The target is alkylmercury lyase: MKIELIYDVGCPNIPNARDMLTKAISNLRLETQWIEWDRAASDSPLYVQQYGSPTILVDGQDIVPQGSSGNSCRIYRDSNGSIIKAPPYENLIQALENSVSK

The starting binder is a nanobody, numbered sequentially along its chain: QVQLVESGGGSVQPGGSLRLSCVVSGYTSGIYGMGWFRQVPGKGLEWVSGIYVDTGDTYYADSVKGRFTISQDNAKNTVYLQMNSLKPEDTAMYYCAALQMSSGSRRVDVYWGKGTQVTVSS

Co-folded model of the target and the binder:
């Protein structure tokens, strides 16, 4: 299982994504960690530049594959259509559970 | 190899105050964020507050904003949670967490304390 958080330093939504990752890993009792990629850093892989901030990849797959990409700040919506600051928690849980069952 | 030890929990009446402490020890290089989570029996973990130790930036859940204050003592590797105007719904086991980034690999590990109980009841 590989978890990646892709971000821009100036994005105000990064703390929401980190708190969501911390909660999900604890609630699922996973012994895993995530990798953080600054989109602007020279030591980040080129593939991170195709994603906006924040983006969460599980096993190389964006947990919200039809969201905006390539932009500095992504817009996410919950199941009610309300704008939220990070990928929906349900998408993260589903992606992590799918990775565990492989 | 990071150890987190919480203290300061206890029983108080509604409207009371408590101050939680979290002392970090071991290999602390690379710790960039710390925070508090809480859990009520039968419910999932809830994020309460966080601080980025390099910038001092603080963040709060809406349910505690204005009542709780997170702070740090840079010299002691300690993070505090000042809890004022406590309500019965604040009753929970409170856990300290730390985020540590490995140099060179960009990996982030999460470390947890064992928790300290806060009980708010008349």
């Amino acid at each position: 299982m590989k978890i990646e958080l892709i971000y821009d330093v100036g994005c105000p939504n990064i703390p929401n994504a980190r708190d969501m990752l911390t909660k999900a890993i604890s609630n699922l009792r996973l012994e895993t960690q995530w990798i953080e990629w600054d989109r602007a850093a020279s030591d980040s892989p080129l593939y991170v530049q195709q994603y906006g901030s924040p983006t969460i990849l599980v096993d190389g797959q964006d947990i919200v594959p039809q969201g905006s990409s390539g932009n500095s700040c992504r817009i996410y919506r919950d199941s009610n259509g309300s704008i939220i600051k990070a990928p929906p928690y349900e998408n993260l849980i589903q992606a992590l559970e799918n990775s565990v069952s492989k | 190899q990071v150890q987190l030890v919480e203290s300061g929990g206890g029983s108080v009446q509604p409207g009371g105050s408590l101050r939680l402490s979290c002392v970090v020890s071991g290999y602390t290089s690379g710790i960039y964020g710390m925070g508090w989570f809480r859990q009520v029996p039968g419910k999932g973990l809830e994020w309460v507050s966080g601080i980025y130790v390099d910038t001092g930036d603080t963040y709060y859940a809406d349910s505690v904003k204005g009542r709780f204050t997170i702070s740090q003592d840079n010299a002691k590797n300690t993070v505090y949670l000042q809890m004022n105007s406590l309500k019965p719904e604040d009753t929970a086991m409170y856990y300290c967490a730390a985020l540590q980034m490995s140099s060179g690999s960009r990996r982030v590990d999460v470390y947890w304390g064992k928790g300290t109980q806060v009980t708010v009841s008349s």

All structures and binding effects here come from computation rather than measurement.

Does changing the binder's V to Y at position 108 and D to R at position 109 reduce predicted binding?

Result: Yes, greatly, so the starting design remains the reference, the design to beat. In its CDR3, V108 forms a backbone hydrogen bond with target W34 and rests against W34 and E36, while D109 touches target Q33. The mutant cannot be placed reliably on the target. Larger side chains may disrupt this strand pairing, but neither change can be blamed alone.

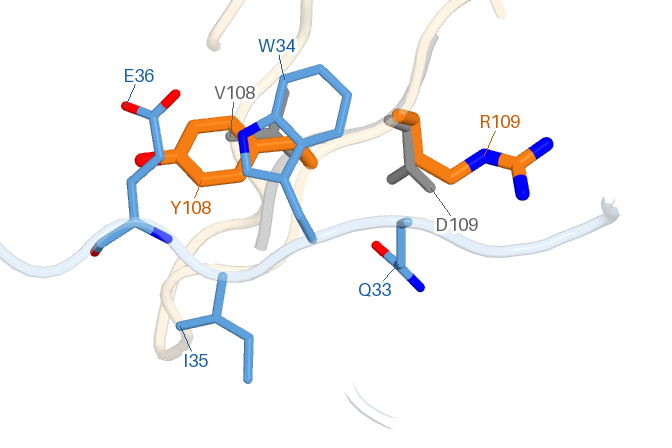
V108Y and D109R laid onto the earlier pose near target Q33 to E36, with old side chains gray, new ones orange and target residues blue. Throughout, dashed lines are the polar contacts of just the one model drawn; some don't hold up in repeat predictions, and the text doesn't count them.

Would Y to R at position 59, with R to K at position 107, likely compromise the binder's hold?

Result: Unlikely; the hold is predicted to tighten, and both changes enter the reference. In CDR2, R59 keeps the tyrosine's contact with target P15 and adds a salt bridge to D19 on the same helix. In CDR3, K107 touches target Q33 as arginine did. The new charge pair is the likelier cause, though the changes come together.

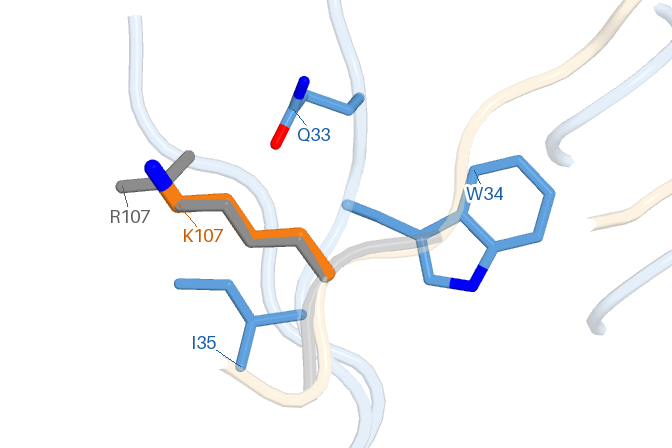
R107K beside target Q33, W34 and I35.

How does a mutant with Y to T at position 52 and R to L at position 59 fare against the reference?

Result: It fares worse in the prediction and is dropped. Y52 in CDR2 lies against target P15 and R18 and hydrogen-bonds to R18, whereas threonine only grazes P15. L59 still meets P15 but has no charge to pair with target D19. Either loss could contribute.

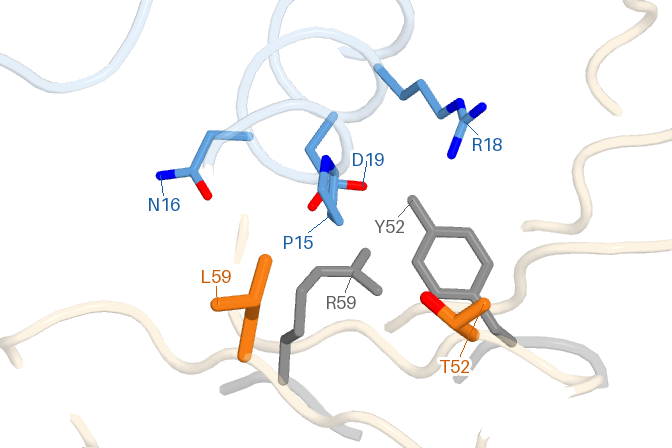
Y52T and R59L near target P15, N16, R18 and D19.

Is Y to D at position 52 worth synthesizing if the goal is tighter binding?

Result: Yes, likely so; predicted binding improves, and this mutant becomes the reference. Aspartate gives up the tyrosine's contacts with target P15 and R18 and finds no stable partner. The contacts do not explain the gain, but they suggest the ring is dispensable.

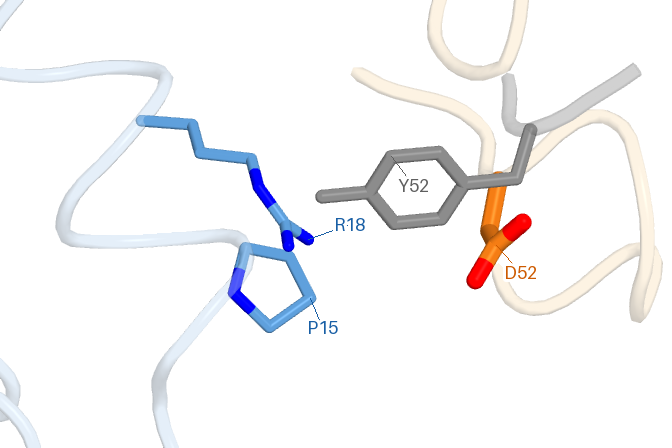
Y52D near target P15 and R18.

Does D to V at position 52 compromise binding relative to the reference?

Result: No, it is a predicted improvement, and V52 is carried forward. Where aspartate made no lasting contact, valine settles against target P15. A small nonpolar side chain plausibly suits the proline ring, even though binder Y32 loses a hydrogen bond to target R18.

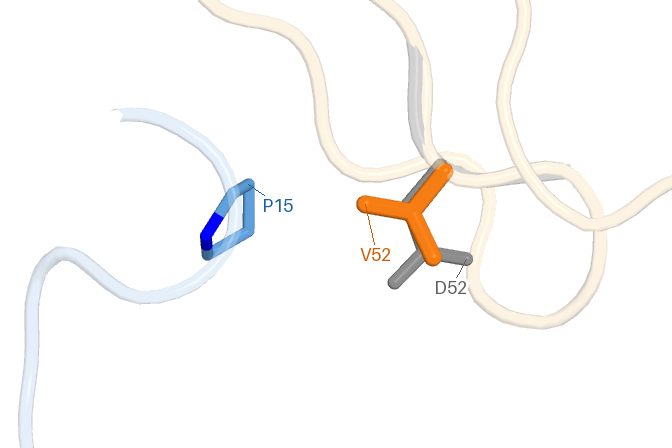
D52V beside target P15.

Judge L to Y at position 99: does binding drop?

Result: Yes, it is predicted to drop, so leucine stays. L99 in CDR3 nestles against target R18 and W34. Tyrosine keeps those contacts, reaches target T22 and hydrogen-bonds to D19 and T22. Binder Y32 also bonds to target R18 and binder V110 meets target T32, but framework W112 leaves target S26. The ring may shift its neighbours at a cost the added bonds cannot repay.

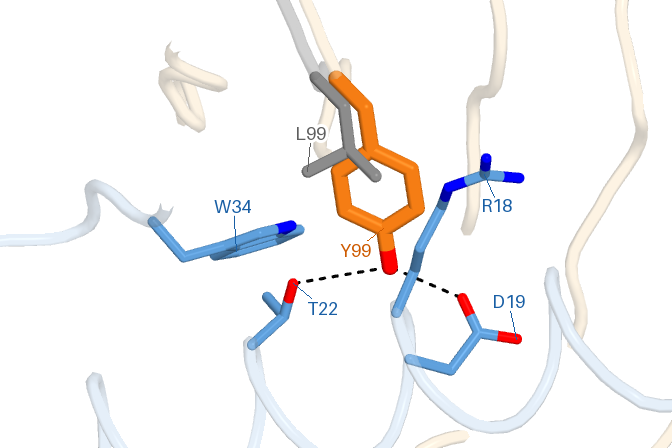
L99Y among target R18, D19, T22 and W34.

Does Y to F at position 32 reduce binding to the target?

Result: No, predicted binding holds about level, and the reference keeps Y32. This CDR1 tyrosine touches target R18 and E36 and hydrogen-bonds to E36. Phenylalanine retains only the R18 contact, so the hydroxyl's bond appears to add little.

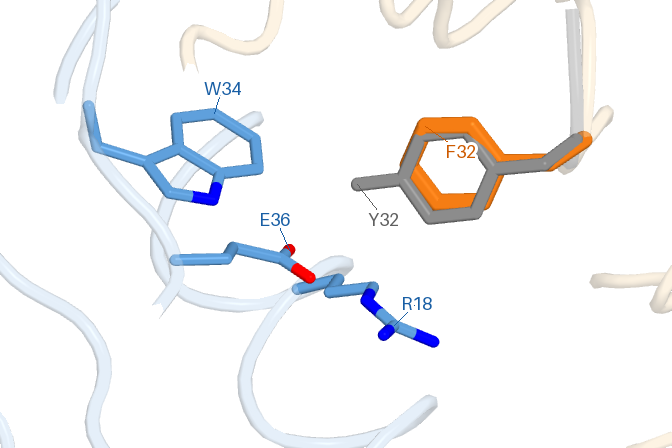
Y32F near target R18, W34 and E36.

Would R to G at position 106 likely compromise the binder's hold?

Result: Yes, the modelled hold weakens, and R106 stays. Glycine preserves this CDR3 position's backbone hydrogen bond to target E36 but loses the arginine's packing against E36 and W37. Binder D109 and V110 also lose packing with target Q33 and T22, respectively, although binder R59 gains a bond to target N16. Lost side-chain contact and a more flexible loop could both matter.

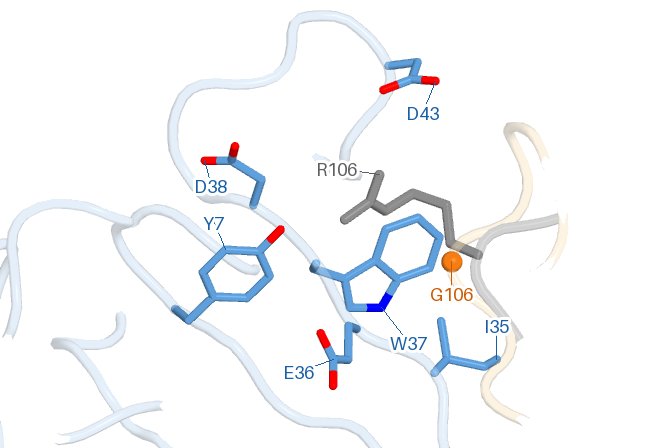
R106G near target Y7, I35 to D38, and D43.

How does V to L at position 52 fare against the reference?

Result: It is predicted to fare worse, so valine stays. Both residues touch target P15, and the mutant even adds hydrogen bonds from binder Y32 and R59 to target R18 and N16, respectively. The contacts leave the decline unexplained; valine's compact shape may simply fit better.

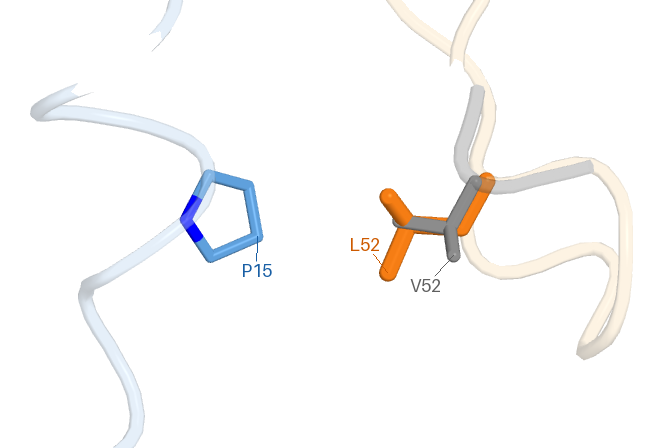
V52L beside target P15.

Is R to K at position 59 worth synthesizing for tighter binding?

Result: No, it is expected to bind far worse and is set aside. Lysine hydrogen-bonds to target N16 but loses both the P15 contact and the D19 salt bridge, and binder V52 comes away from P15 too. Positive charge alone seems insufficient. Arginine's longer reach and flat tip may let it cover the proline while pairing with the aspartate.

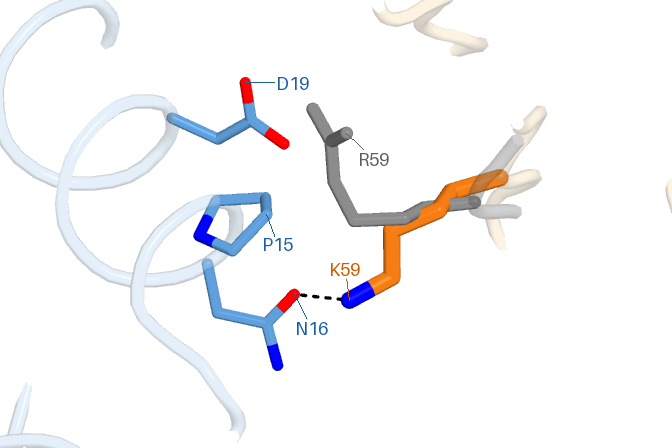
R59K near target P15, N16 and D19.

Does L to Y at position 99, with D to E at position 109, compromise binding relative to the reference?

Result: Yes, predicted binding suffers, and neither change is kept. Y99 adds contacts with target D19 and T22, including a hydrogen bond to D19, while binder W112 again leaves target S26. D109 touches and hydrogen-bonds to target Q33, whereas the longer glutamate merely brushes target T32 and Q33. Since Y99 is unfavorable alone, the glutamate's share is uncertain.

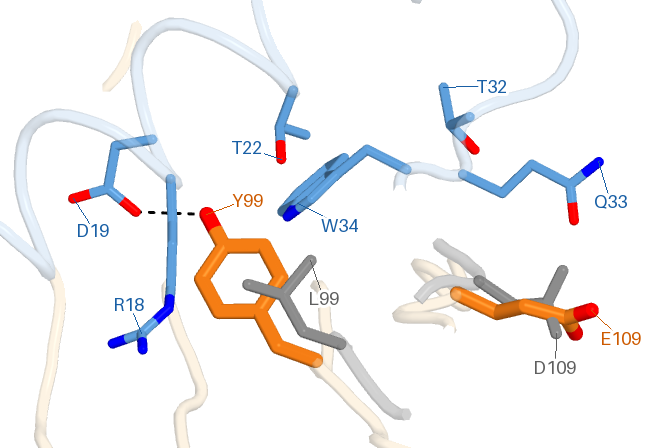
L99Y and D109E near target R18, D19, T22, T32, Q33 and W34.

Judge Y to I at position 32: does binding drop?

Result: No, computed binding holds roughly steady, and the reference is unchanged. Like phenylalanine, isoleucine keeps the contact with target R18 and gives up E36. A nonpolar side chain against R18 seems sufficient, with or without a ring.

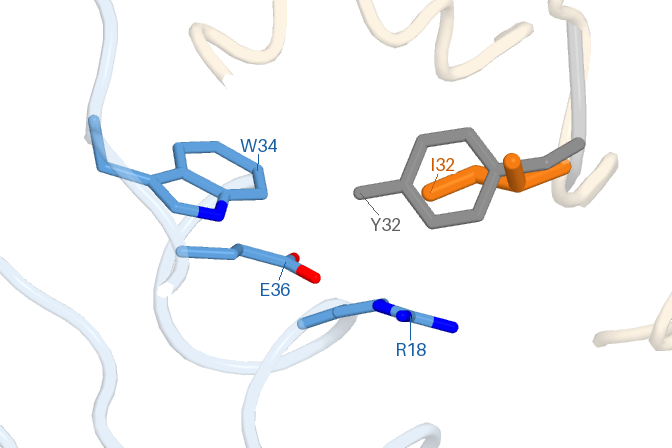
Y32I near target R18, W34 and E36.

Does R to Y at position 59 reduce binding to the target?

Result: Yes, predicted binding falls sharply, so R59 stays. The restored tyrosine still touches target P15 but forms no salt bridge with D19. Framework K65 no longer sits near the like-charged target K85, yet that does not compensate. This lone reversal supports arginine as the source of the earlier paired gain.

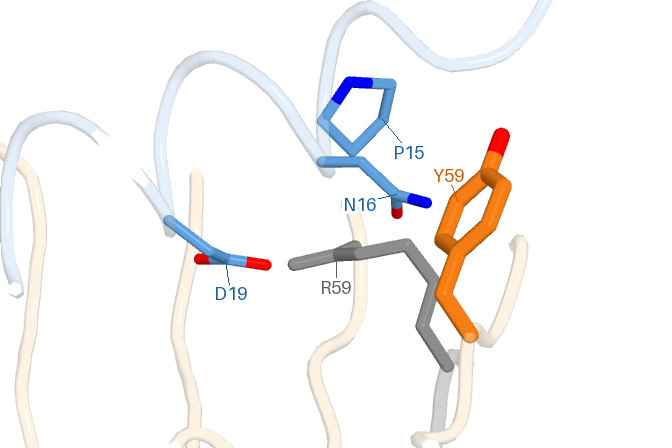
R59Y near target P15, N16 and D19.

Would R to W at position 59, with D to Y at position 109, likely compromise the binder's hold?

Result: Yes, the predicted hold is far weaker, and both changes are discarded. W59 rests on target P15 without the D19 salt bridge, and Y109 touches target Q33 without the aspartate's hydrogen bond. Both rings preserve packing while sacrificing a polar partner. Other substitutions at 59 suggest that change could be enough to explain the fall.

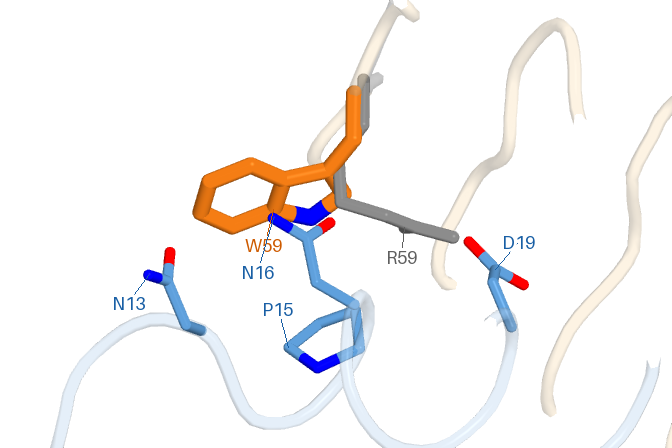
R59W near target N13, P15, N16 and D19.

How does R to L at position 59, with S to I at position 105, fare against the reference?

Result: It fares far worse in the prediction and is not retained. L59 keeps target P15 but loses the bridge to D19. In CDR3, position 105 only skims target I35 as either serine or isoleucine, so the missing salt bridge is the likelier cause.

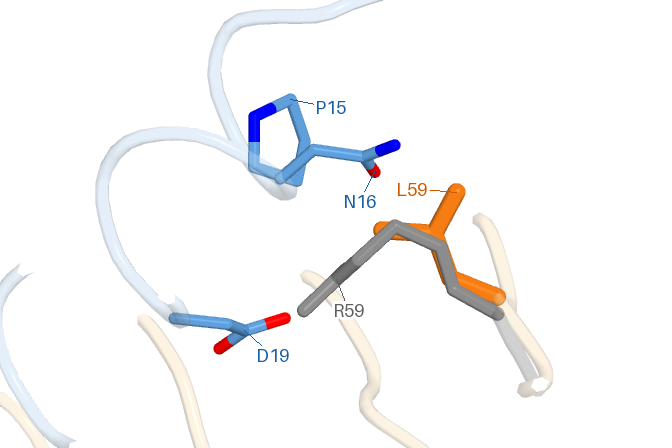
R59L near target P15, N16 and D19.

Is R to Y at position 59, with R to G at position 106, worth synthesizing for tighter binding?

Result: No, it is expected to bind far worse, and the reference stands. The mutant has no dependable modelled position on the target. Each change is unfavorable alone, and together they remove the side chains that engage target D19 on the helix and E36 and W37 on the strand, perhaps loosening both attachments at once.

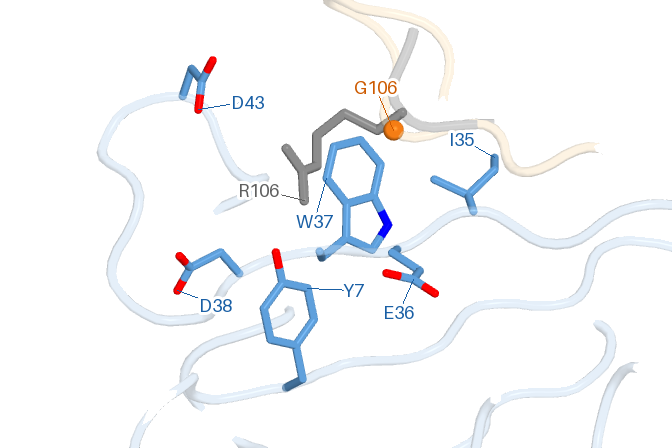
R106G near target Y7, I35 to D38, and D43.

The best design carries Y to V at position 52, Y to R at position 59 and R to K at position 107. It has a confidently modelled interface and is predicted to bind far better than the start: QVQLVESGGGSVQPGGSLRLSCVVSGYTSGIYGMGWFRQVPGKGLEWVSGIVVDTGDTRYADSVKGRFTISQDNAKNTVYLQMNSLKPEDTAMYYCAALQMSSGSRKVDVYWGKGTQVTVSS

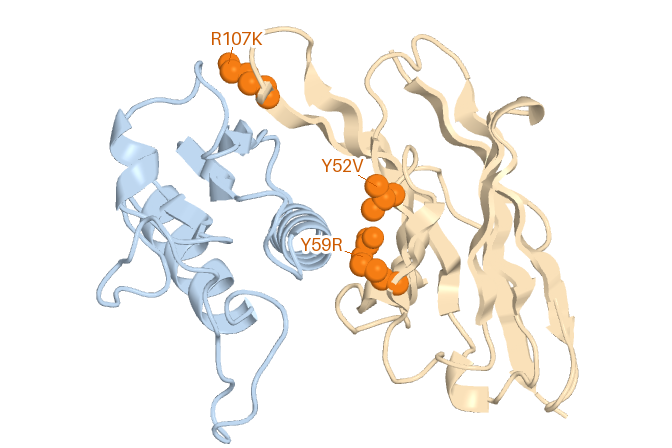
The final complex, with the target pale blue, the binder pale orange and side chains that differ from the start as orange spheres.

The predictions favor a binder that grips both the target's helix from P15 to N27 and its strand from W34 to W37. The clearest preference is arginine at binder position 59, touching target P15 and pairing with D19; even lysine does not substitute. At binder position 52, compact valine against P15 is the best residue tried. Binder position 99 prefers leucine to tyrosine against target R18 and W34, while position 32 accepts tyrosine, phenylalanine or isoleucine.

Along the strand, the predictions favor keeping binder R106 and V108, whose backbones pair with target E36 and W34, and D109 beside target Q33, though 108 and 109 are never changed alone. Framework F37, L45, W47 and W112 contact the target's helix but are untested. The changes to avoid are replacing R59, cutting R106 back to glycine, enlarging V52 or L99, and enlarging positions 108 and 109 together, since extra contacts alone do not ensure better predicted binding.